# Mutating a minibinder against lysophospholipase L1

The target is lysophospholipase L1 from Eubacterium pyruvativorans.

Target sequence: MKNVLCYGDSNTWGYIPGKGGERYDWKTRWTGRLQDLLGDDCHVIEEGLNSRTTVFDDPVKGYKSGLAYLPPCLASHKPLDLVIVMLGTNDLHERFGMNAYNVGEAMKRLVEEILHSGCGADGKAPAVLLVSPVRILETVMDNFIGQEMGASCVEKSRGLSQQIKRIADLEGISFFDAESAVCADPADGVHMNSDAHAALAGALCPVVQKILRNVSK

Starting minibinder: GKIKARPTVLVFDDNGTLINVIDLADIDIDDLENGDTIELTVEGKTITFTVVYVSGSSIVAYADVEIDGEDFLYVVIFHILDDDDDDDDD

Modelled complex:
Amino acid sequence: MKNVLCYGDSNTWGYIPGKGGERYDWKTRWTGRLQDLLGDDCHVIEEGLNSRTTVFDDPVKGYKSGLAYLPPCLASHKPLDLVIVMLGTNDLHERFGMNAYNVGEAMKRLVEEILHSGCGADGKAPAVLLVSPVRILETVMDNFIGQEMGASCVEKSRGLSQQIKRIADLEGISFFDAESAVCADPADGVHMNSDAHAALAGALCPVVQKILRNVSK
Amino acid sequence: GKIKARPTVLVFDDNGTLINVIDLADIDIDDLENGDTIELTVEGKTITFTVVYVSGSSIVAYADVEIDGEDFLYVVIFHILDDDDDDDDD
Repeated sequence: MKNVLCYGDSNTWGYIPGKGGERYDWKTRWTGRLQDLLGDDCHVIEEGLNSRTTVFDDPVKGYKSGLAYLPPCLASHKPLDLVIVMLGTNDLHERFGMNAYNVGEAMKRLVEEILHSGCGADGKAPAVLLVSPVRILETVMDNFIGQEMGASCVEKSRGLSQQIKRIADLEGISFFDAESAVCADPADGVHMNSDAHAALAGALCPVVQKILRNVSK
Repeated sequence: GKIKARPTVLVFDDNGTLINVIDLADIDIDDLENGDTIELTVEGKTITFTVVYVSGSSIVAYADVEIDGEDFLYVVIFHILDDDDDDDDD
């Protein structure tokens, strides 16, 4: 049994684009679809949280720091063969003052926490896959999410893939760009619709399988 | 019935690191289902991909490729273009 932790934000939690807090069911979310595609030899563990950031706790929303929750999360689910991280979108709320380069540096901190955790098999590090999130569409400014995040999020999001890939290369870990397979839904400019969840799972499956084959070696 | 698509090929090394992204020319492809195969020429090599996912907006396929004794994973994503000549009669 291979254990795969999916650590993410609202696009992992399954926020339905434009629906003000409604959630896709498990079999629709990319994590549940990935579980189905991987089969019974794998166990997908979903840890999606609306508004989760990489490192900053959000003083407006509370309890959103990815870094603060990551150590107890890893310990609760160990042993883990693979940790998939898809974060960075919420770091672009203007109140955090982050640019895409800063998000990359924050991601490096999360990666190092995982690699030094001892939460893999036999006390080793889990494998890590960084998934850069889809960019934020201009349509975000047509709804309350744009008011919350501020207009700079759109342009800054275009830099996330490059900066997250830079960190994956630096740390010698796996990388997938979600935008290579899917886009945000224009309904709110941030969230993936049901087809996008399915396509992301489909694209990730062979990558995850290849990583897991190496863990078994 | 063919579907117009724009293929993007992602190349991963044996460690799962993305090492290359190759945009291919737009092509016409048949209506595909999971488990079907499709051949593409990628940088002068003919590679047979196995389809793992089909939606209204994209088709995902993969191939394990050995080059000079090293193993790579090729993942192709066909971004479906809005050009309907593949009816839904089956």

All structures and effects here were computed rather than measured, each effect coming from a comparison of predicted interfaces.

## 1. Y62F and H79D

With Y62F and H79D, predicted affinity decreased sharply, so the starting design remained the running best. Binder Y62, on strand 6, had rested against target P206, while H79, on strand 7, had hydrogen-bonded to the target backbone at S180. The variant could not be placed reliably. Aspartate may have been a poor partner for that backbone, but the mutations were not tested separately.

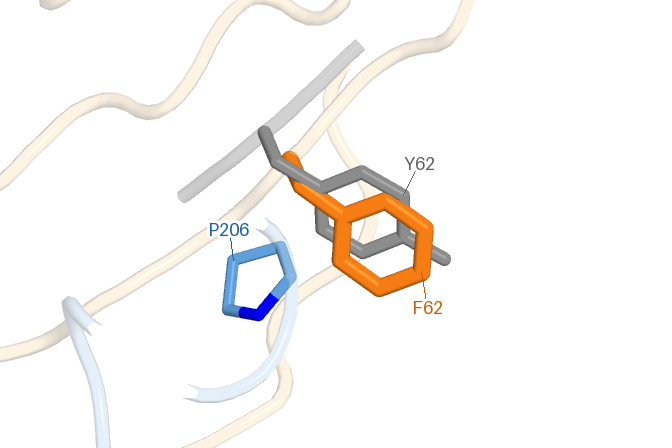
Y62F beside target P206, with the old side chain gray, the new one orange and target residues blue, as in all close-ups. Dashes in these pictures mark polar contacts in a single prediction; a bond that most other predictions lack is treated as absent in the text.

## 2. D14H and D71N

Computed binding went down steeply with D14H and D71N, and both were dropped. The binder's loop residue D14 had formed salt bridges with target K210 and K217 and a backbone hydrogen bond to N214, while binder D71 had only grazed K210. Both mutations removed negative charge near lysines, though without a dependable model of the complex the cause stayed uncertain.

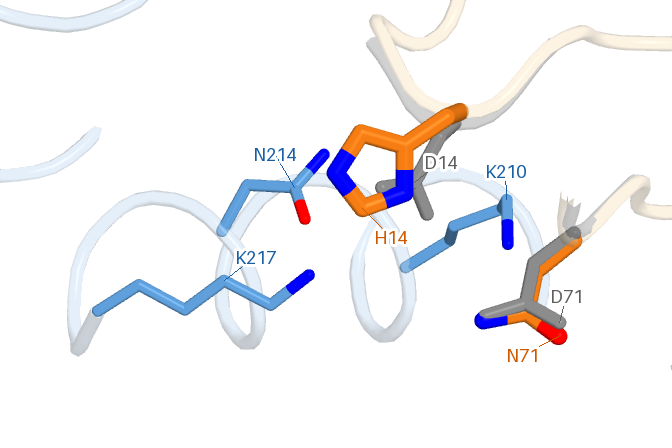
D14H and D71N laid onto the earlier pose, with target K210, N214 and K217.

## 3. T8I, G16L and F72M

T8I, G16L and F72M together increased predicted affinity, giving a new running best. On binder strand 2, G16 had offered only a backbone hydrogen bond to target S174. Leucine added a side chain against target K210 and I211, plausibly the main benefit, since binder I8 and M72 made only glancing contacts. Binder D64 gained a salt bridge to K210 while D14 lost its salt bridges and hydrogen bond, which evidently were not indispensable.

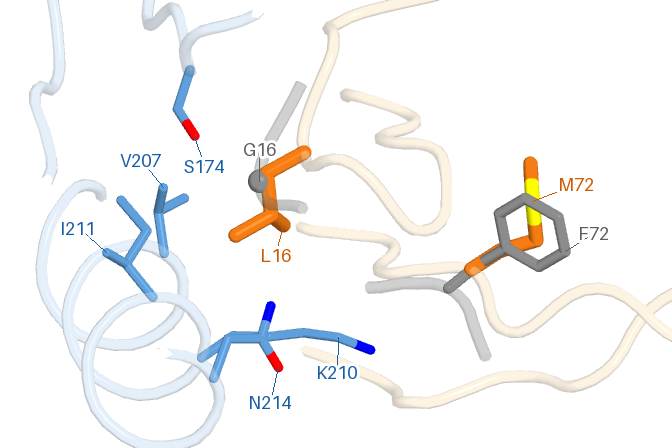
G16L and F72M with target S174, V207, K210, I211 and N214.

## 4. M72K and I77T

Predicted affinity decreased with M72K and I77T, which were not kept. Binder I77, on strand 7, had covered the target's helical A181 and A203, whereas the smaller, more polar threonine reached only A181. Binder K72 lost methionine's faint touch on target K210. Thinner nonpolar cover over the alanines was a likely cost.

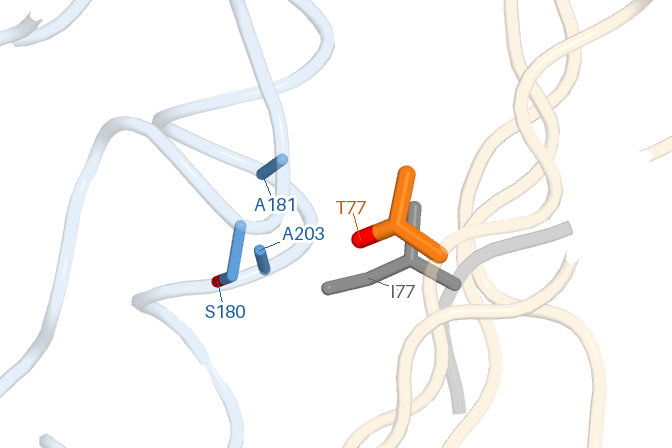
I77T with target S180, A181 and A203.

## 5. Y53T and L73E

Y53T and L73E sent computed binding far down, leaving the running best unchanged. Binder Y53, on strand 5, had lain across target A198, A199 and G202, and binder L73 against target V207 and K210. No trustworthy pose emerged. Threonine probably lacked the ring's reach, and glutamate may have suited the valine poorly despite the neighboring lysine.

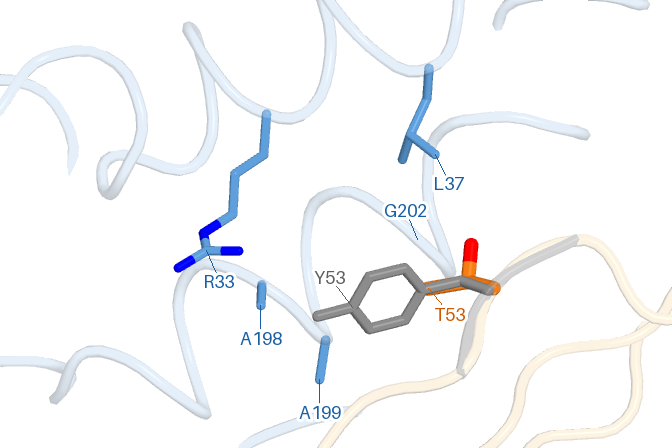
Y53T laid onto the earlier pose, with target R33, L37, A198, A199 and G202.

## 6. K2L and S58V

K2L and S58V produced a large increase in predicted affinity and entered the running best. On binder strand 6, S58 had only brushed target A199, but valine settled against it, a natural pairing of small nonpolar groups. Binder I77 also gained contact with target S180. Binder position 2 made no consistent contact before or after, so V58 was the likelier contributor, although it was not isolated.

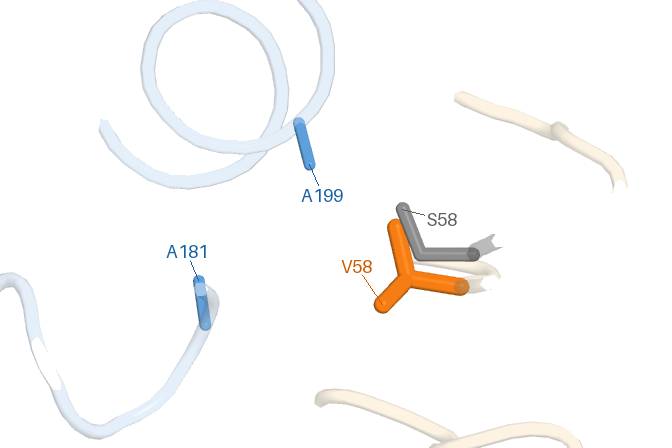
S58V with target A181 and A199.

## 7. L10V and V75Y

Computed binding went down heavily with L10V and V75Y, and the variant was discarded. Binder L10, on strand 1, had nestled against target F176 and S180, and binder V75 against target P206. The complex could no longer be modelled with confidence. Valine may have been too short at the first site, or tyrosine too bulky at the second.

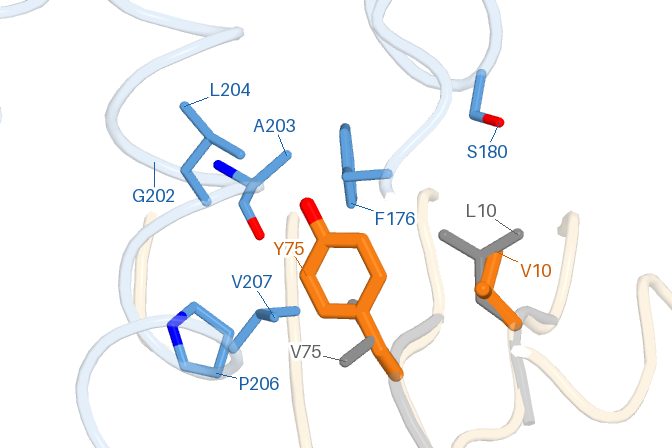
L10V and V75Y laid onto the earlier pose, with target residues including F176, S180 and P206.

## 8. L10S and L18V

L10S and L18V greatly decreased predicted affinity, so neither was retained. Binder S10 lost target F176 and scarcely reached S180. Binder L18 had leaned on target K165 and F175, with a backbone hydrogen bond to K165, whereas valine only skimmed them. Binder L16 also lost its backbone bond to target S174. The shorter side chains apparently loosened the hold on this target strand, despite new contacts elsewhere.

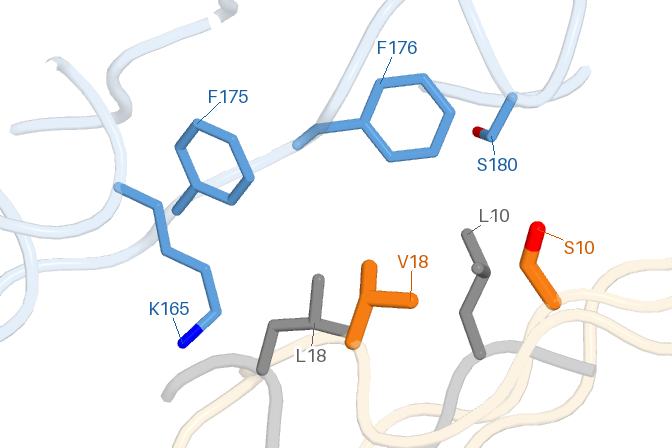
L10S and L18V with target K165, F175, F176 and S180.

## 9. D64G and I77A

D64G and I77A brought a large drop in computed binding and were set aside. Binder D64 had formed salt bridges with target K210 and R213, and binder I77 had covered target S180 and A181. No reliable pose was found. Glycine removed the charge and alanine most of the nonpolar bulk, and either loss could have mattered.

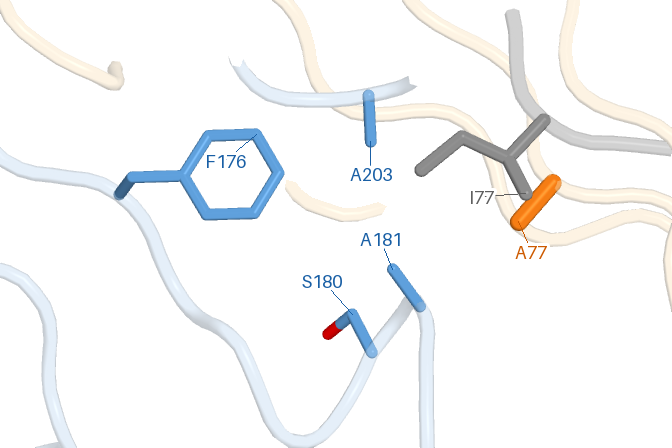
I77A with target F176, S180, A181 and A203.

## 10. L16Y and L18I

Predicted affinity decreased markedly with L16Y and L18I, and the running best stood. The binder shifted on the target. Its Y16 met target V207 and K210, giving up I211 and the backbone bond to S174, while its I18 traded target K165 and F175 for F176. A larger ring and branching close to the backbone may have spoiled the fit of strand 2.

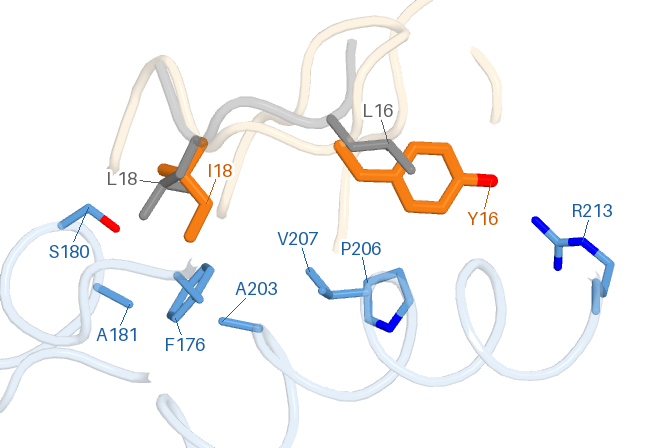
L16Y and L18I with target residues including F176, S180 and V207, the old binder laid onto the new pose.

## 11. H79Y and D90N

Computed binding went up with H79Y and D90N, and this variant became the running best. Binder H79 had hydrogen-bonded to the target backbone at S180, and the longer tyrosine bonded at A181 instead. Binder L16 now paired backbone to backbone with target F175, binder N15 took over the bond to S174, and binder L18 left K165. The terminal binder residue 90 had no lasting contact in either form, suggesting that the tyrosine and the adjusted strand pairing mattered more.

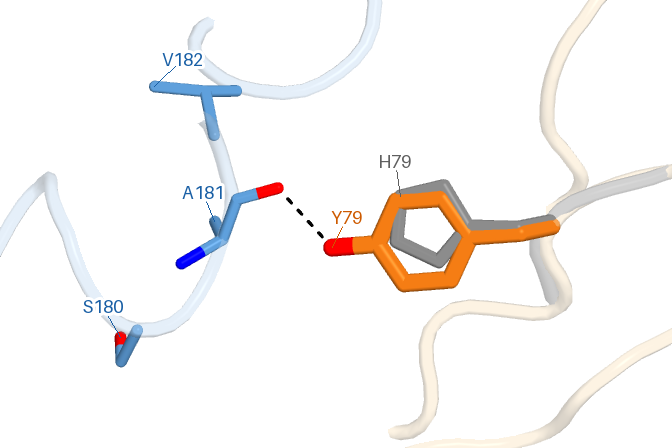
H79Y with target S180, A181 and V182, the old binder laid onto the new pose.

## 12. Y53Q and S55Q

Y53Q and S55Q lowered predicted affinity substantially and were not carried forward. Binder Y53 had hydrogen-bonded to target R33 while covering L37, A198 and G202. Glutamine kept L37 and bonded to the A198 backbone, but lost G202. Binder Q55, in a loop, took up the bond to R33. Polar replacements seemingly could not match a flat ring lying over the helix.

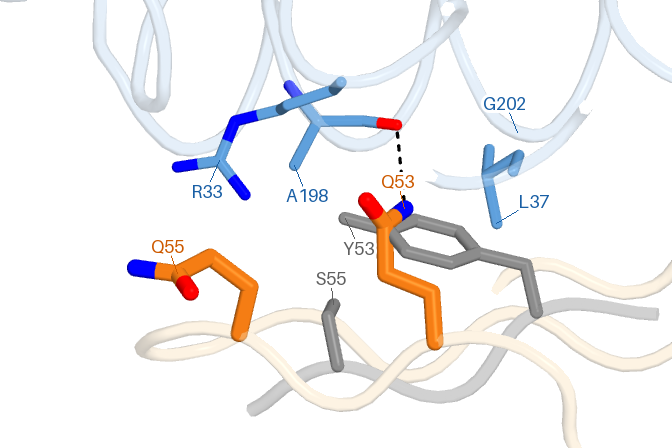
Y53Q and S55Q with target R33, L37, A198 and G202.

## 13. L10Y and Y53F

With L10Y and Y53F, computed binding went down sharply, and both were abandoned. The variant had no credible placement on the target. Tyrosine may have crowded the spot beside target F176 and S180 that binder L10 had filled, while binder F53 lacked the hydroxyl for bonding to target R33. Their separate effects remained unknown.

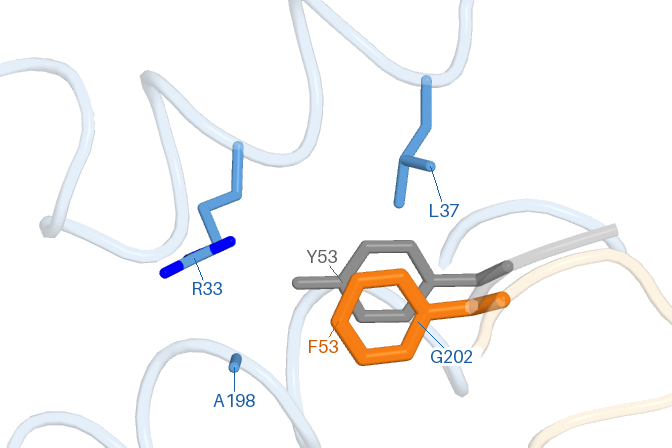
Y53F with target R33, L37, A198 and G202.

## 14. F12M, L18D and V58I

F12M, L18D and V58I caused a large decrease in predicted affinity, so the running best was retained. Binder M12 kept phenylalanine's partners, target F176 and V207, and binder I58 extended beyond target A199 to D195 and A198. Binder D18 formed a salt bridge with target K165 but lost leucine's backbone pairing with F175 and its contact with D177. Repulsion from D177 may have disturbed the strand, showing that a new salt bridge need not mean a net gain.

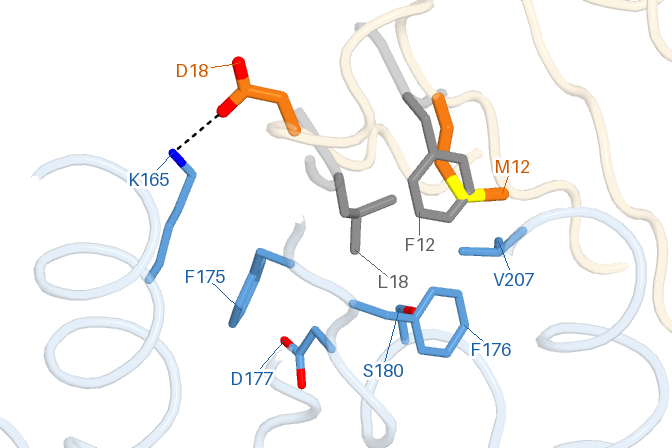
F12M and L18D with target residues including K165, F175, F176, D177 and V207.

## 15. L73Y and Y79F

Computed binding went a long way down with L73Y and Y79F, and neither was adopted. Binder Y73 touched target P206 and K210 but lost leucine's contact with V207. Binder F79, without a hydroxyl, could not hydrogen-bond to the target's A181 backbone. Backbone bonds from binder N15 and L16 to target S174 and F175 also disappeared, suggesting that the disturbance spread to strand 2.

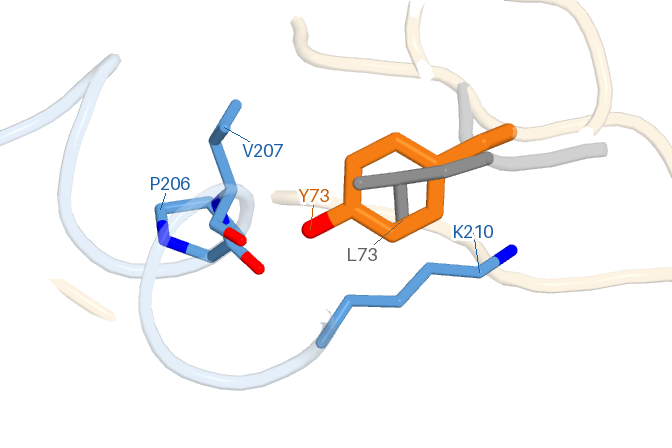
L73Y with target P206, V207 and K210.

## 16. T17V and L18Q

Predicted affinity increased with T17V and L18Q, and both joined the running best. Binder V17 gave up threonine's hydrogen bond to the target's I173 backbone, but lay against K165 as well as F175. Binder Q18 preserved the backbone pairing with target F175 and added hydrogen bonds to S180 and the D177 backbone. A long, neutral amide plausibly suited this polar spot, though the valine may have shared the credit.

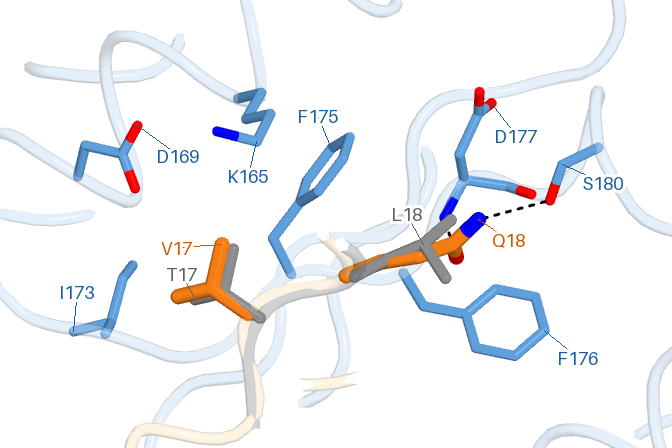
T17V and L18Q with target residues including K165, I173, F175, D177 and S180.

## 17. V52T and N90Q

V52T and N90Q left computed binding essentially unchanged, and the running best was not replaced. Binder V52, on strand 5, had only skirted target L37, G202, C205, P206 and Q209, and threonine kept just the light touch on L37. Binder residue 90 still had no stable partner. Such marginal contacts apparently contributed little.

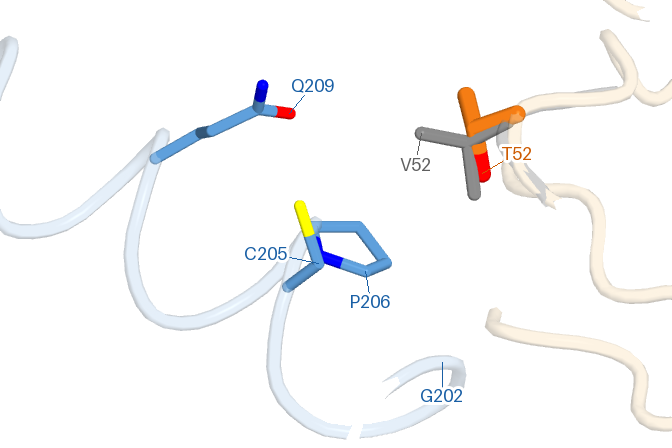
V52T with target G202, C205, P206 and Q209.

## 18. V11I and Y62S

Predicted affinity held about level with V11I and Y62S, which were not kept. Binder position 11 made no regular contact with either side chain, and binder S62 still met target P206, as tyrosine had. The ring therefore seemed dispensable, which cast more suspicion on H79D in the first variant.

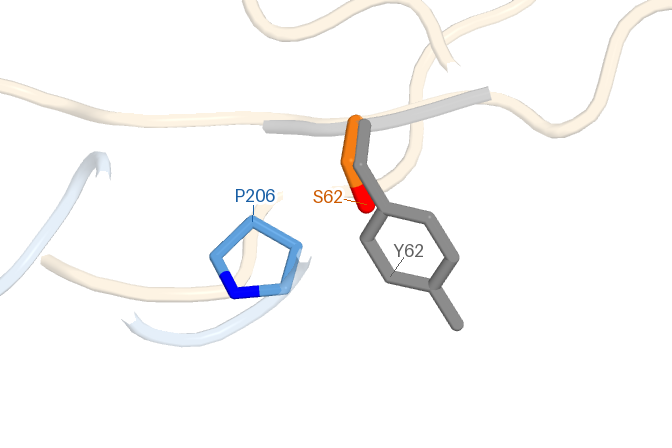
Y62S beside target P206.

## What this target wants from a binder

Variant 16 was the best overall, with a confidently modelled interface and far higher predicted affinity than the start. It carried K2L, T8I, G16L, T17V, L18Q, S58V, F72M, H79Y and D90N.

Final sequence: GLIKARPIVLVFDDNLVQINVIDLADIDIDDLENGDTIELTVEGKTITFTVVYVSGSVIVAYADVEIDGEDMLYVVIFYILDDDDDDDDN

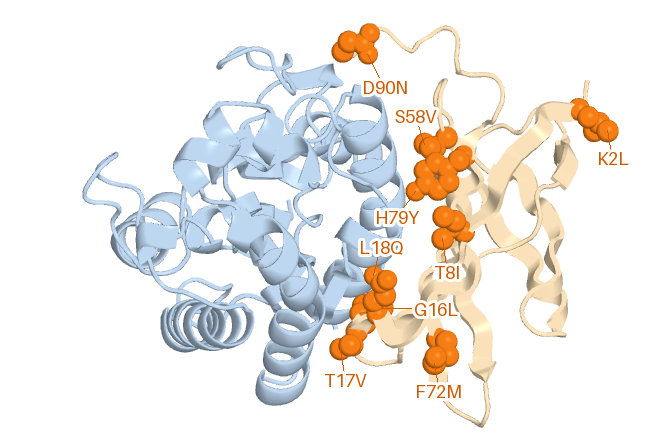
The whole final complex, with the target pale blue, the binder pale orange and side chains that differ from the start as orange spheres.

The predictions favored a binder whose strand 2 paired backbone to backbone with target F175. Along that strand, they favored leucine at binder position 16 against target K210 and I211, valine at 17 against K165 and F175, and glutamine at 18 bonding to D177 and S180. Beside it, binder L10 and F12 covered target F176.

Over the target's helices, the predictions favored compact nonpolar side chains: binder V58 on A199, V60 on G202, L73 on V207, V75 on P206, and I77 on A181 and A203. Polar anchors completed the interface, with binder Y53 bonding to target R33, Y79 to the A181 backbone, and D64 pairing with K210. Binder positions 11, 52, 62 and 90 tolerated some change.

Because mutations came in groups, the warnings are inferences. The predictions disfavored shrinking binder L10 or I77, putting tyrosine at 10, 16, 73 or 75, and placing acids at 18, 73 or 79. They also disfavored replacing Y53 or removing the hydroxyl of Y79.